Student: The target is a globin from Campylobacterales: MILQDTITRENIEQLVTLFYHQAMRDPLIGHFFILELGEDLEAEEWREHIDLLVNFWSTLFLDEKLYFSDPYGPHFTIVGLEDAHFTRWVELFTDTSHQVYTPKIATQFAQKGLAYAKDFMQRLSQGKDTSNLKSKTSWE

The starting minibinder is: MTPEEKALKKFGGDEEYAEKFLRIIALLAKKVSPERTRELFNAGLEIAEKKNPHEALKFVRKELRKFYVYF

Co-folded model of the target and the binder:
């Protein structure tokens, strides 16, 4: 595989796709993805989710305006997430980044992934703020 | 009953799953209409009662993934 020395939407999709092929087989975190989306990355639900992930990373690295949702909140809806899962995620994401990109670019993705994982773990340890959820009455 | 009280009841007293369900509904409320939010809330409660809390969470999380990434 030729390492990519620029960031494009196409190679972001390659990164995301390769990552989830590897993550689904991981003994520690794979079950979270399989239970939610199944084992077939070509299935429609997986393809839709991969597109959303590509929009997220493209917004960060390509200055595109494709994703504006809160990346943290949804993860506190998952039963059983612990610090070790975020740490393992970072290891796999870092490894995958170095399989797709030259070291300079791979380090940019890896550093961003680590920063997100640290923020997730910090928010998880702080008891997950629930105050805003208790005031949701507009839709009743 | 409040949404919190309804969820806890339909979830068979499972506080953790009911709380996760309400978190998902609150996030959905930011992306869809109040009417659609109520529809999803009520459908999720029905699934929790007729099947189990885990299937209710799976149902509403599938809707949430239309708008929010899960890493």
């Amino acid at each position: 595989m030729i390492l990519q020395d620029t960031i494009t939407r196409e190679n972001i999709e390659q990164l995301v796709t390769l990552f989830y092929h590897q993550a689904m087989r991981d003994p520690l975190i794979g079950h979270f993805f399989i239970l939610e989306l199944g084992e077939d990355l070509e299935a429609e639900e997986w393809r839709e989710h991969i597109d959303l992930l590509v929009n997220f990373w493209s917004t960060l690295f390509l200055d595109e305006k494709l994703y504006f949702s809160d990346p943290y909140g949804p993860h506190f809806t998952i039963v059983g997430l612990e610090d070790a899962h975020f740490t393992r995620w970072v290891e796999l994401f870092t490894d995958t980044s170095h399989q797709v990109y030259t070291p300079k670019i791979a380090t940019q993705f890896a550093q961003k992934g680590l920063a997100y994982a640290k923020d997730f773990m910090q928010r998880l340890s702080q008891g997950k703020d629930t105050s805003n959820l208790k005031s949701k009455t507009s839709w009743e | 009953m409040t949404p919190e009280e309804k969820a806890l009841k339909k979830f068979g007293g499972d506080e953790e799953y009911a709380e996760k369900f309400l978190r998902i509904i609150a996030l959905l409320a930011k992306k869809v209409s109040p009417e659609r939010t109520r529809e999803l809330f009520n459908a999720g409660l029905e699934i929790a009662e007729k099947k189990n809390p885990h299937e209710a969470l799976k149902f509403v999380r599938k809707e949430l993934r239309k708008f929010y990434v899960y890493f």

Tutor: The structures, and every verdict on whether a substitution helps, hurts or leaves binding alone, are computed rather than measured.

Student: What happens with phenylalanine in place of the binder's Tyr70?

Tutor: Predicted binding is stronger. This loop residue gives up hydrogen bonds to the target's Thr77 and Pro74 backbone, but stays against Pro74 and Ile78 and now rests on His49 too. The site seems to prefer a purely nonpolar ring. This variant becomes the reference, the design that new variants are built on and compared with.

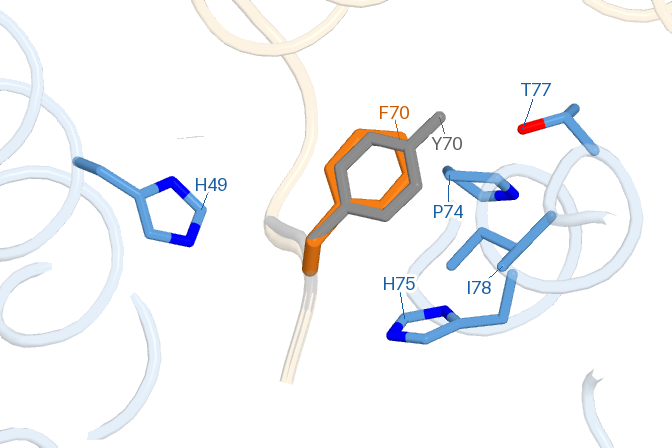
Phenylalanine (orange) in place of Tyr70 (gray), with the target's His49, Pro74, Thr77 and Ile78 in blue. Here and below, any dashes link polar atoms that lie close in one sampled model; the text follows the consensus of the predictions, so the two can differ.

Student: And alanine in place of Val60, with histidine in place of Arg61?

Tutor: The pair comes out ahead in the prediction, and both are carried forward. His61 loses arginine's salt bridge to the target's Glu36, but lies against Glu36 and Thr77 and adds a hydrogen bond to Thr77. Position 60 has no lasting target contact, though its share of the gain cannot be separated out.

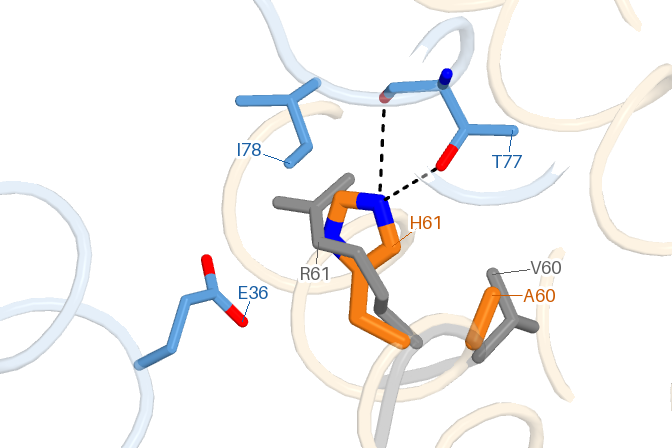
Alanine in place of Val60 and histidine in place of Arg61, with the target's Glu36, Thr77 and Ile78.

Student: What about tyrosine in place of Phe67?

Tutor: Predicted binding is essentially unchanged, so the reference stays. Either residue bonds to the target's Ser69 through its backbone, which needs no hydroxyl.

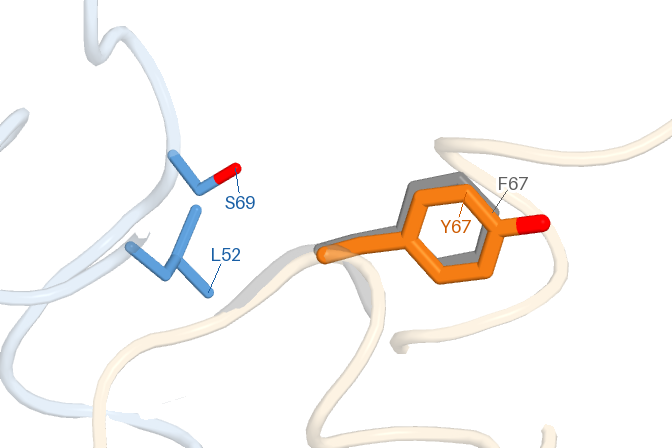
Tyrosine in place of Phe67, with the target's Leu52 and Ser69.

Student: Asparagine in place of Ala26?

Tutor: It comes out about level in the prediction and is not kept. Alanine has no steady contact here, while asparagine hydrogen-bonds to the target's Trp139 and Asn132 backbone. Those bonds may only repay the cost of shedding water.

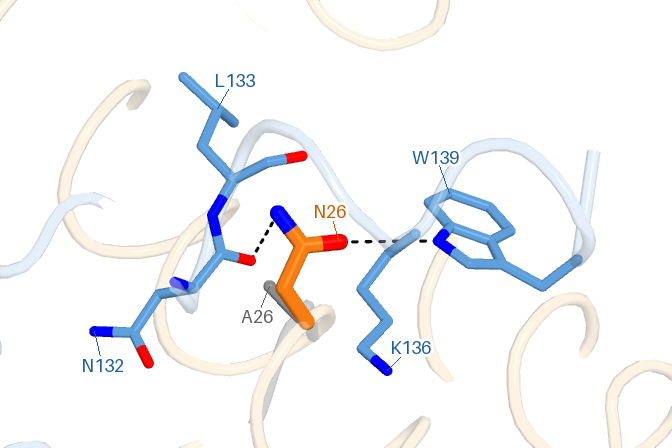
Asparagine in place of Ala26, with the target's Asn132 and Trp139.

Student: Arginine in place of Pro3, with glutamine in place of Phe70?

Tutor: This variant is predicted to bind more weakly. Arg3 gains a salt bridge to the target's Glu140, but Gln70 no longer nestles against the target's His49 and Ile78. Losing the ring plausibly outweighs the new polar contacts, although neither substitution appears alone.

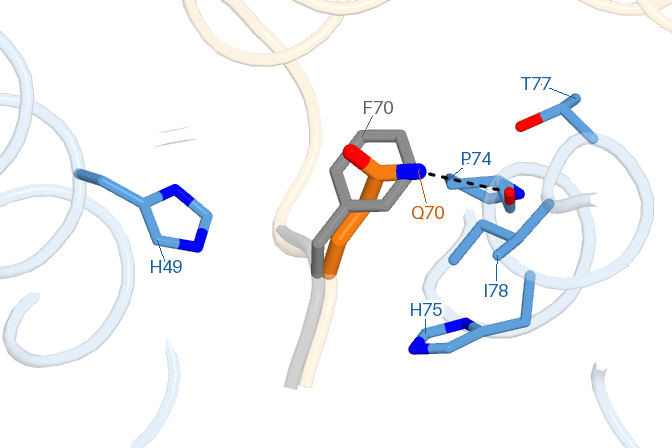
Glutamine in place of Phe70, with the target's His49, Pro74 and Ile78.

Student: How does isoleucine in place of Phe71 fare?

Tutor: Predicted binding is reduced. The binder's terminal residue still touches the target's Trp89 and Phe120 and gains Leu53 and Phe56, but stops leaning on His75. The contacts alone do not explain the loss; perhaps this aromatic pocket suits a flat ring better than a branched chain.

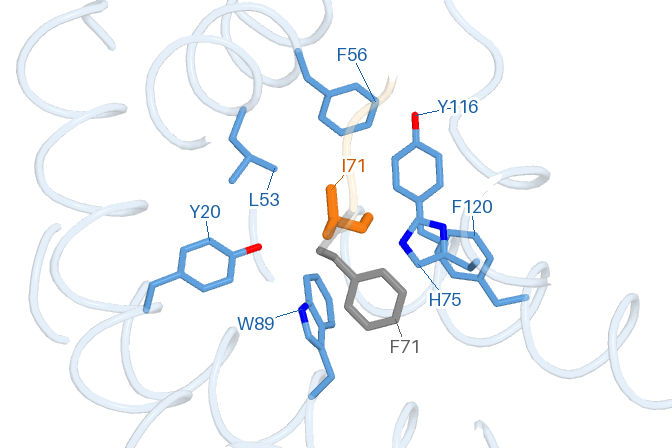
Isoleucine in place of Phe71, with the target's Phe56, His75, Trp89 and Phe120.

Student: And tyrosine in place of Phe70?

Tutor: It falls far behind in the prediction. Restoring the hydroxyl restores the hydrogen bond to the target's Thr77, with His49, Pro74 and Ile78 still in contact. As the first variant also suggests, burying that polar group may cost more than the bond returns.

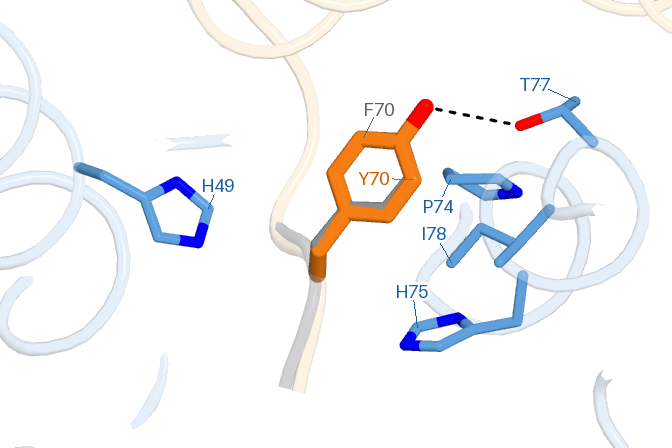
Tyrosine in place of Phe70, with the target's His49, Pro74, Thr77 and Ile78.

Student: Tryptophan in place of Phe70?

Tutor: Predicted binding is weaker, so Phe70 stays. The larger ring reaches the target's Glu36 but leaves Pro74, and the binder's Arg65 loses contact with the target's His49. Size seems to matter here as well as polarity.

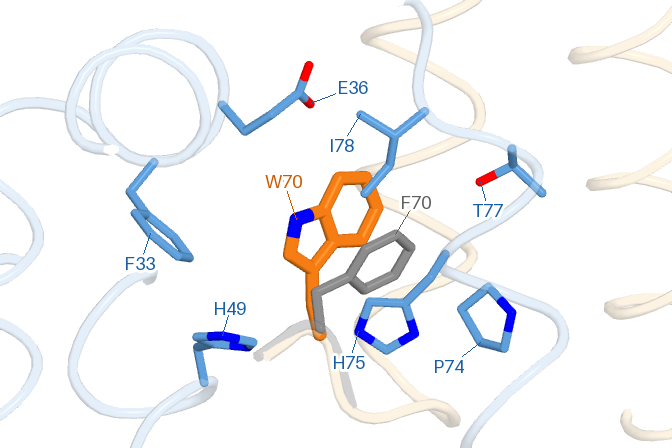
Tryptophan in place of Phe70, with the target's Glu36, His49, Pro74 and Ile78.

Student: What does alanine in place of Ile24 do?

Tutor: This variant is predicted to bind more tightly and becomes the reference. Alanine, in the second helix, still touches the target's Thr77. Nearby, the binder's Glu16, Glu19 and Arg23 gain contacts with the target's Val79, Ser131 and Phe76 respectively, though some contacts elsewhere go. A smaller side chain may let the helix settle better.

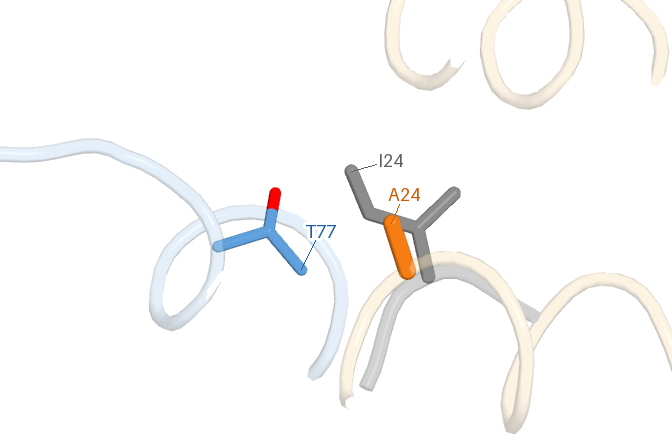
Alanine in place of Ile24, with the target's Thr77.

Student: Tyrosine in place of Phe67, together with glycine in place of Tyr68?

Tutor: Predicted binding is much weaker. The binder's Tyr68 lies across the target's Ser69, Asp70 and Pro74, which glycine only grazes. Since the substitution at 67 is neutral alone in an earlier reference, glycine is the likelier cause, removing a broad ring and perhaps loosening the loop.

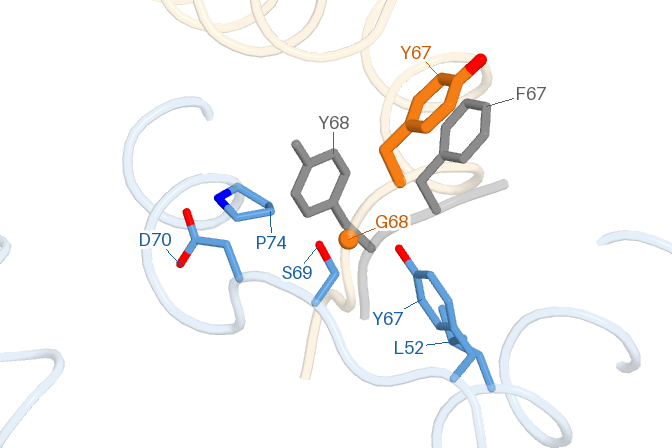
Tyrosine in place of Phe67 and glycine in place of Tyr68, with the target's Ser69, Asp70 and Pro74.

Student: Isoleucine in place of Leu27, with arginine in place of Phe71?

Tutor: The prediction puts this pair far behind. Ile27 hardly reaches the target's Gly73 and Pro74, where leucine sits. Arg71 stays in the pocket but no longer presses on the target's Trp57 and His75. A charge among nonpolar residues is probably costly, but either substitution may contribute.

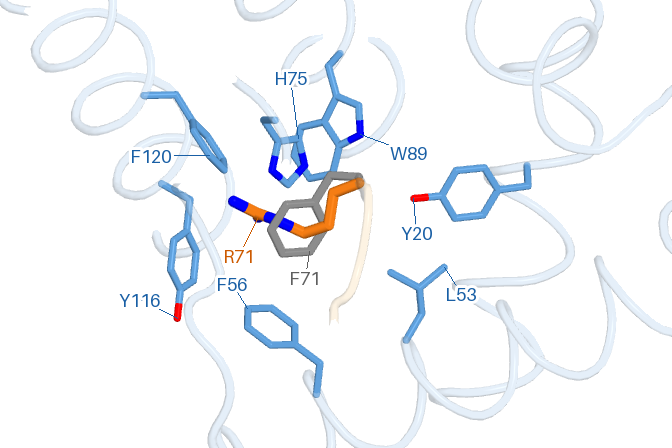
Arginine in place of Phe71, with the target's Leu53, Phe56, Trp89 and Phe120.

Student: What about tyrosine in place of Glu19 and glycine in place of Arg23?

Tutor: There is little change in predicted binding, and neither is kept. Position 19 trades the target's Ser131 and Leu133 for Lys134, while position 23 lets go of the target's Phe76. The old contacts look dispensable, unless the two effects cancel.

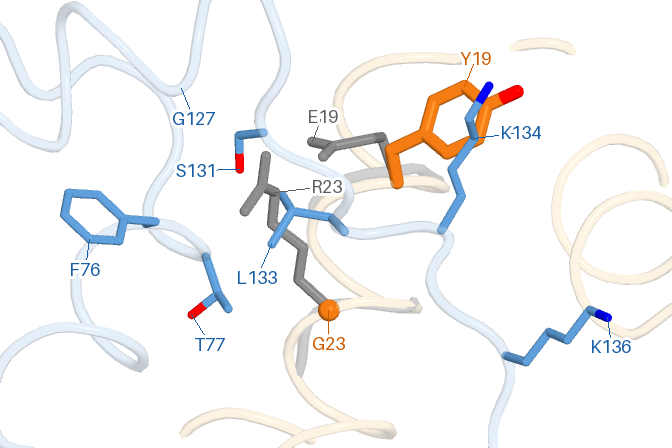
Tyrosine in place of Glu19 and glycine in place of Arg23, with the target's Phe76, Ser131, Leu133 and Lys134.

Student: Asparagine in place of both Pro3 and Arg65?

Tutor: That reduces predicted binding. Arg65, in the fourth helix, forms salt bridges with the target's Glu36 and Glu45; the shorter, neutral asparagine hydrogen-bonds to Glu36 but forms neither bridge. Lost charge pairing is a reasonable explanation, though position 3 also loses the target's Glu140.

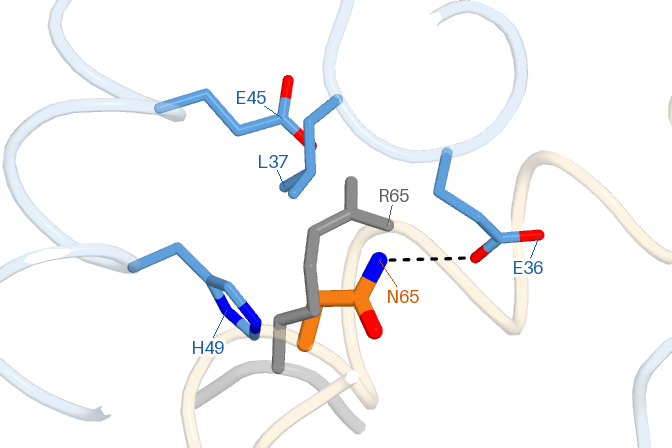
Asparagine in place of Arg65, with the target's Glu36, Leu37, Glu45 and His49.

Student: Methionine in place of Glu4, with lysine in place of Val69?

Tutor: Predicted binding is sharply reduced. Val69 sits among the target's Leu52, Leu53, Phe56, Tyr67 and Pro71. Lysine loses Tyr67 and Pro71 and brings a charge to this greasy patch, which is probably unfavorable. Met4 also drops a hydrogen bond to the target's Thr137, so the blame may be shared.

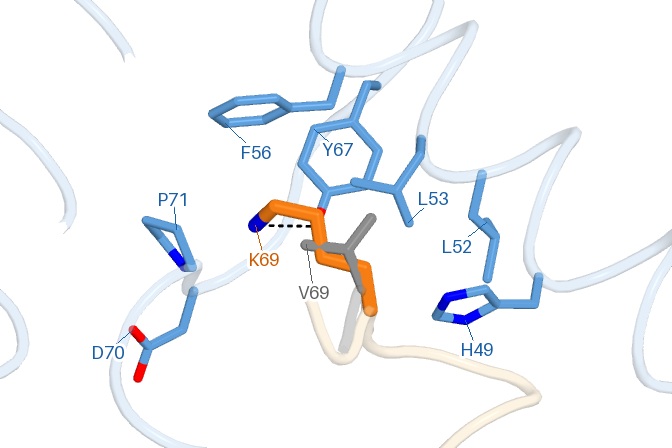
Lysine in place of Val69, with the target's Leu52, Leu53, Phe56, Tyr67 and Pro71.

Student: And threonine in place of Arg23, with glutamine in place of Arg65?

Tutor: This variant comes out behind in the prediction. Position 23 shifts from the target's Phe76 to Thr77 and Lys136. Gln65 still touches the target's Leu37 but lacks the salt bridges. Both variants that neutralize position 65 suffer, which points to its charge, although each carries another substitution.

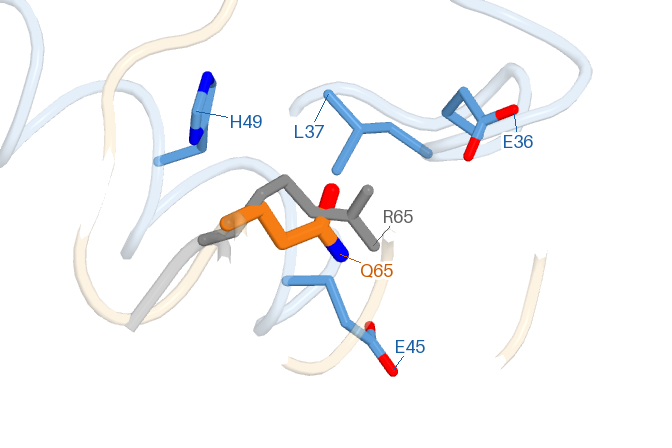
Glutamine in place of Arg65, with the target's Glu36, Leu37, Glu45 and His49.

Student: Leucine in place of Thr37?

Tutor: Predicted binding holds about steady, so the reference stays. This third-helix position loses the target's Trp139, while the binder's Leu22 picks it up, possibly compensating.

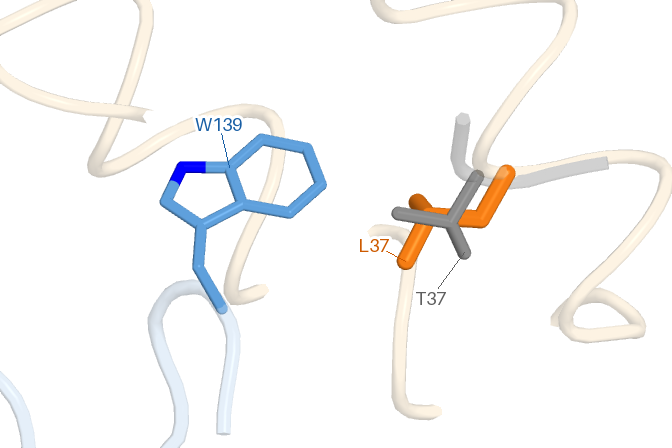
Leucine in place of Thr37, with the target's Trp139.

Student: Tyrosine in place of Phe41?

Tutor: The prediction is roughly a tie, and phenylalanine is retained. Both rings rest against the target's Trp139, and the hydroxyl finds no partner on the target.

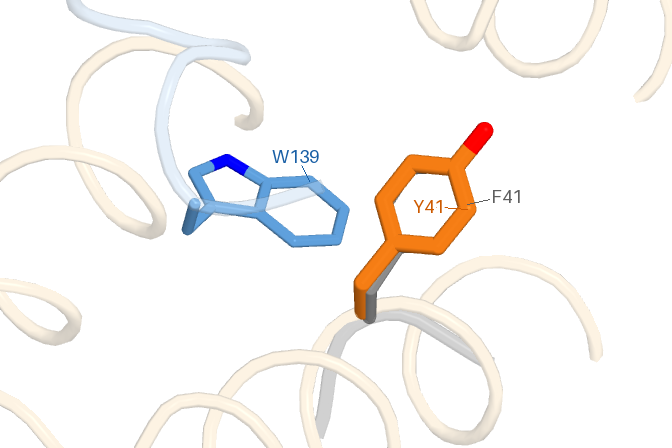
Tyrosine in place of Phe41, with the target's Trp139.

Student: Which design is best overall?

Tutor: The one with alanine in place of both Ile24 and Val60, histidine in place of Arg61 and phenylalanine in place of Tyr70. Its predicted binding is far stronger than the starting design's, and its interface is modelled with confidence. Its sequence is: MTPEEKALKKFGGDEEYAEKFLRAIALLAKKVSPERTRELFNAGLEIAEKKNPHEALKFAHKELRKFYVFF

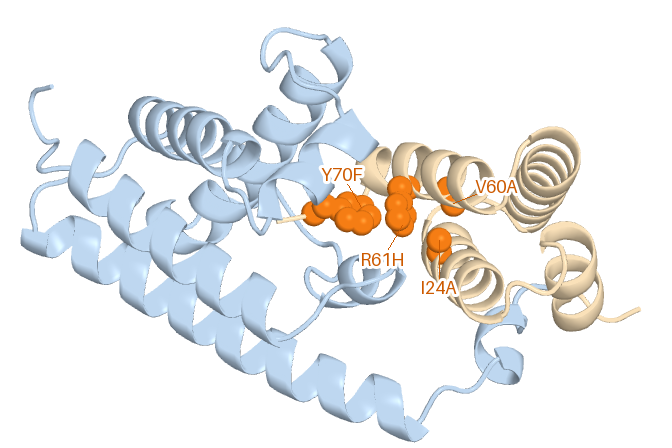
The final complex, with the target pale blue, the binder pale orange and side chains that differ from the start as orange spheres.

Student: So what does this target want from a binder?

Tutor: The predictions favor a largely nonpolar terminal loop: a broad ring at 68, valine at 69, and phenylalanine at 70 and 71, with Phe71 in the target's aromatic pocket. On the helices, they favor arginine at 65 facing the target's Glu36 and Glu45, a small residue at 24 against the target's Thr77, and histidine at 61 together with alanine at 60. They disfavor polar or larger side chains at 70, isoleucine at 71, and variants that put a positive charge at 69 or 71, glycine at 68 or a neutral amide at 65. Extra hydrogen bonds alone do not ensure stronger predicted binding.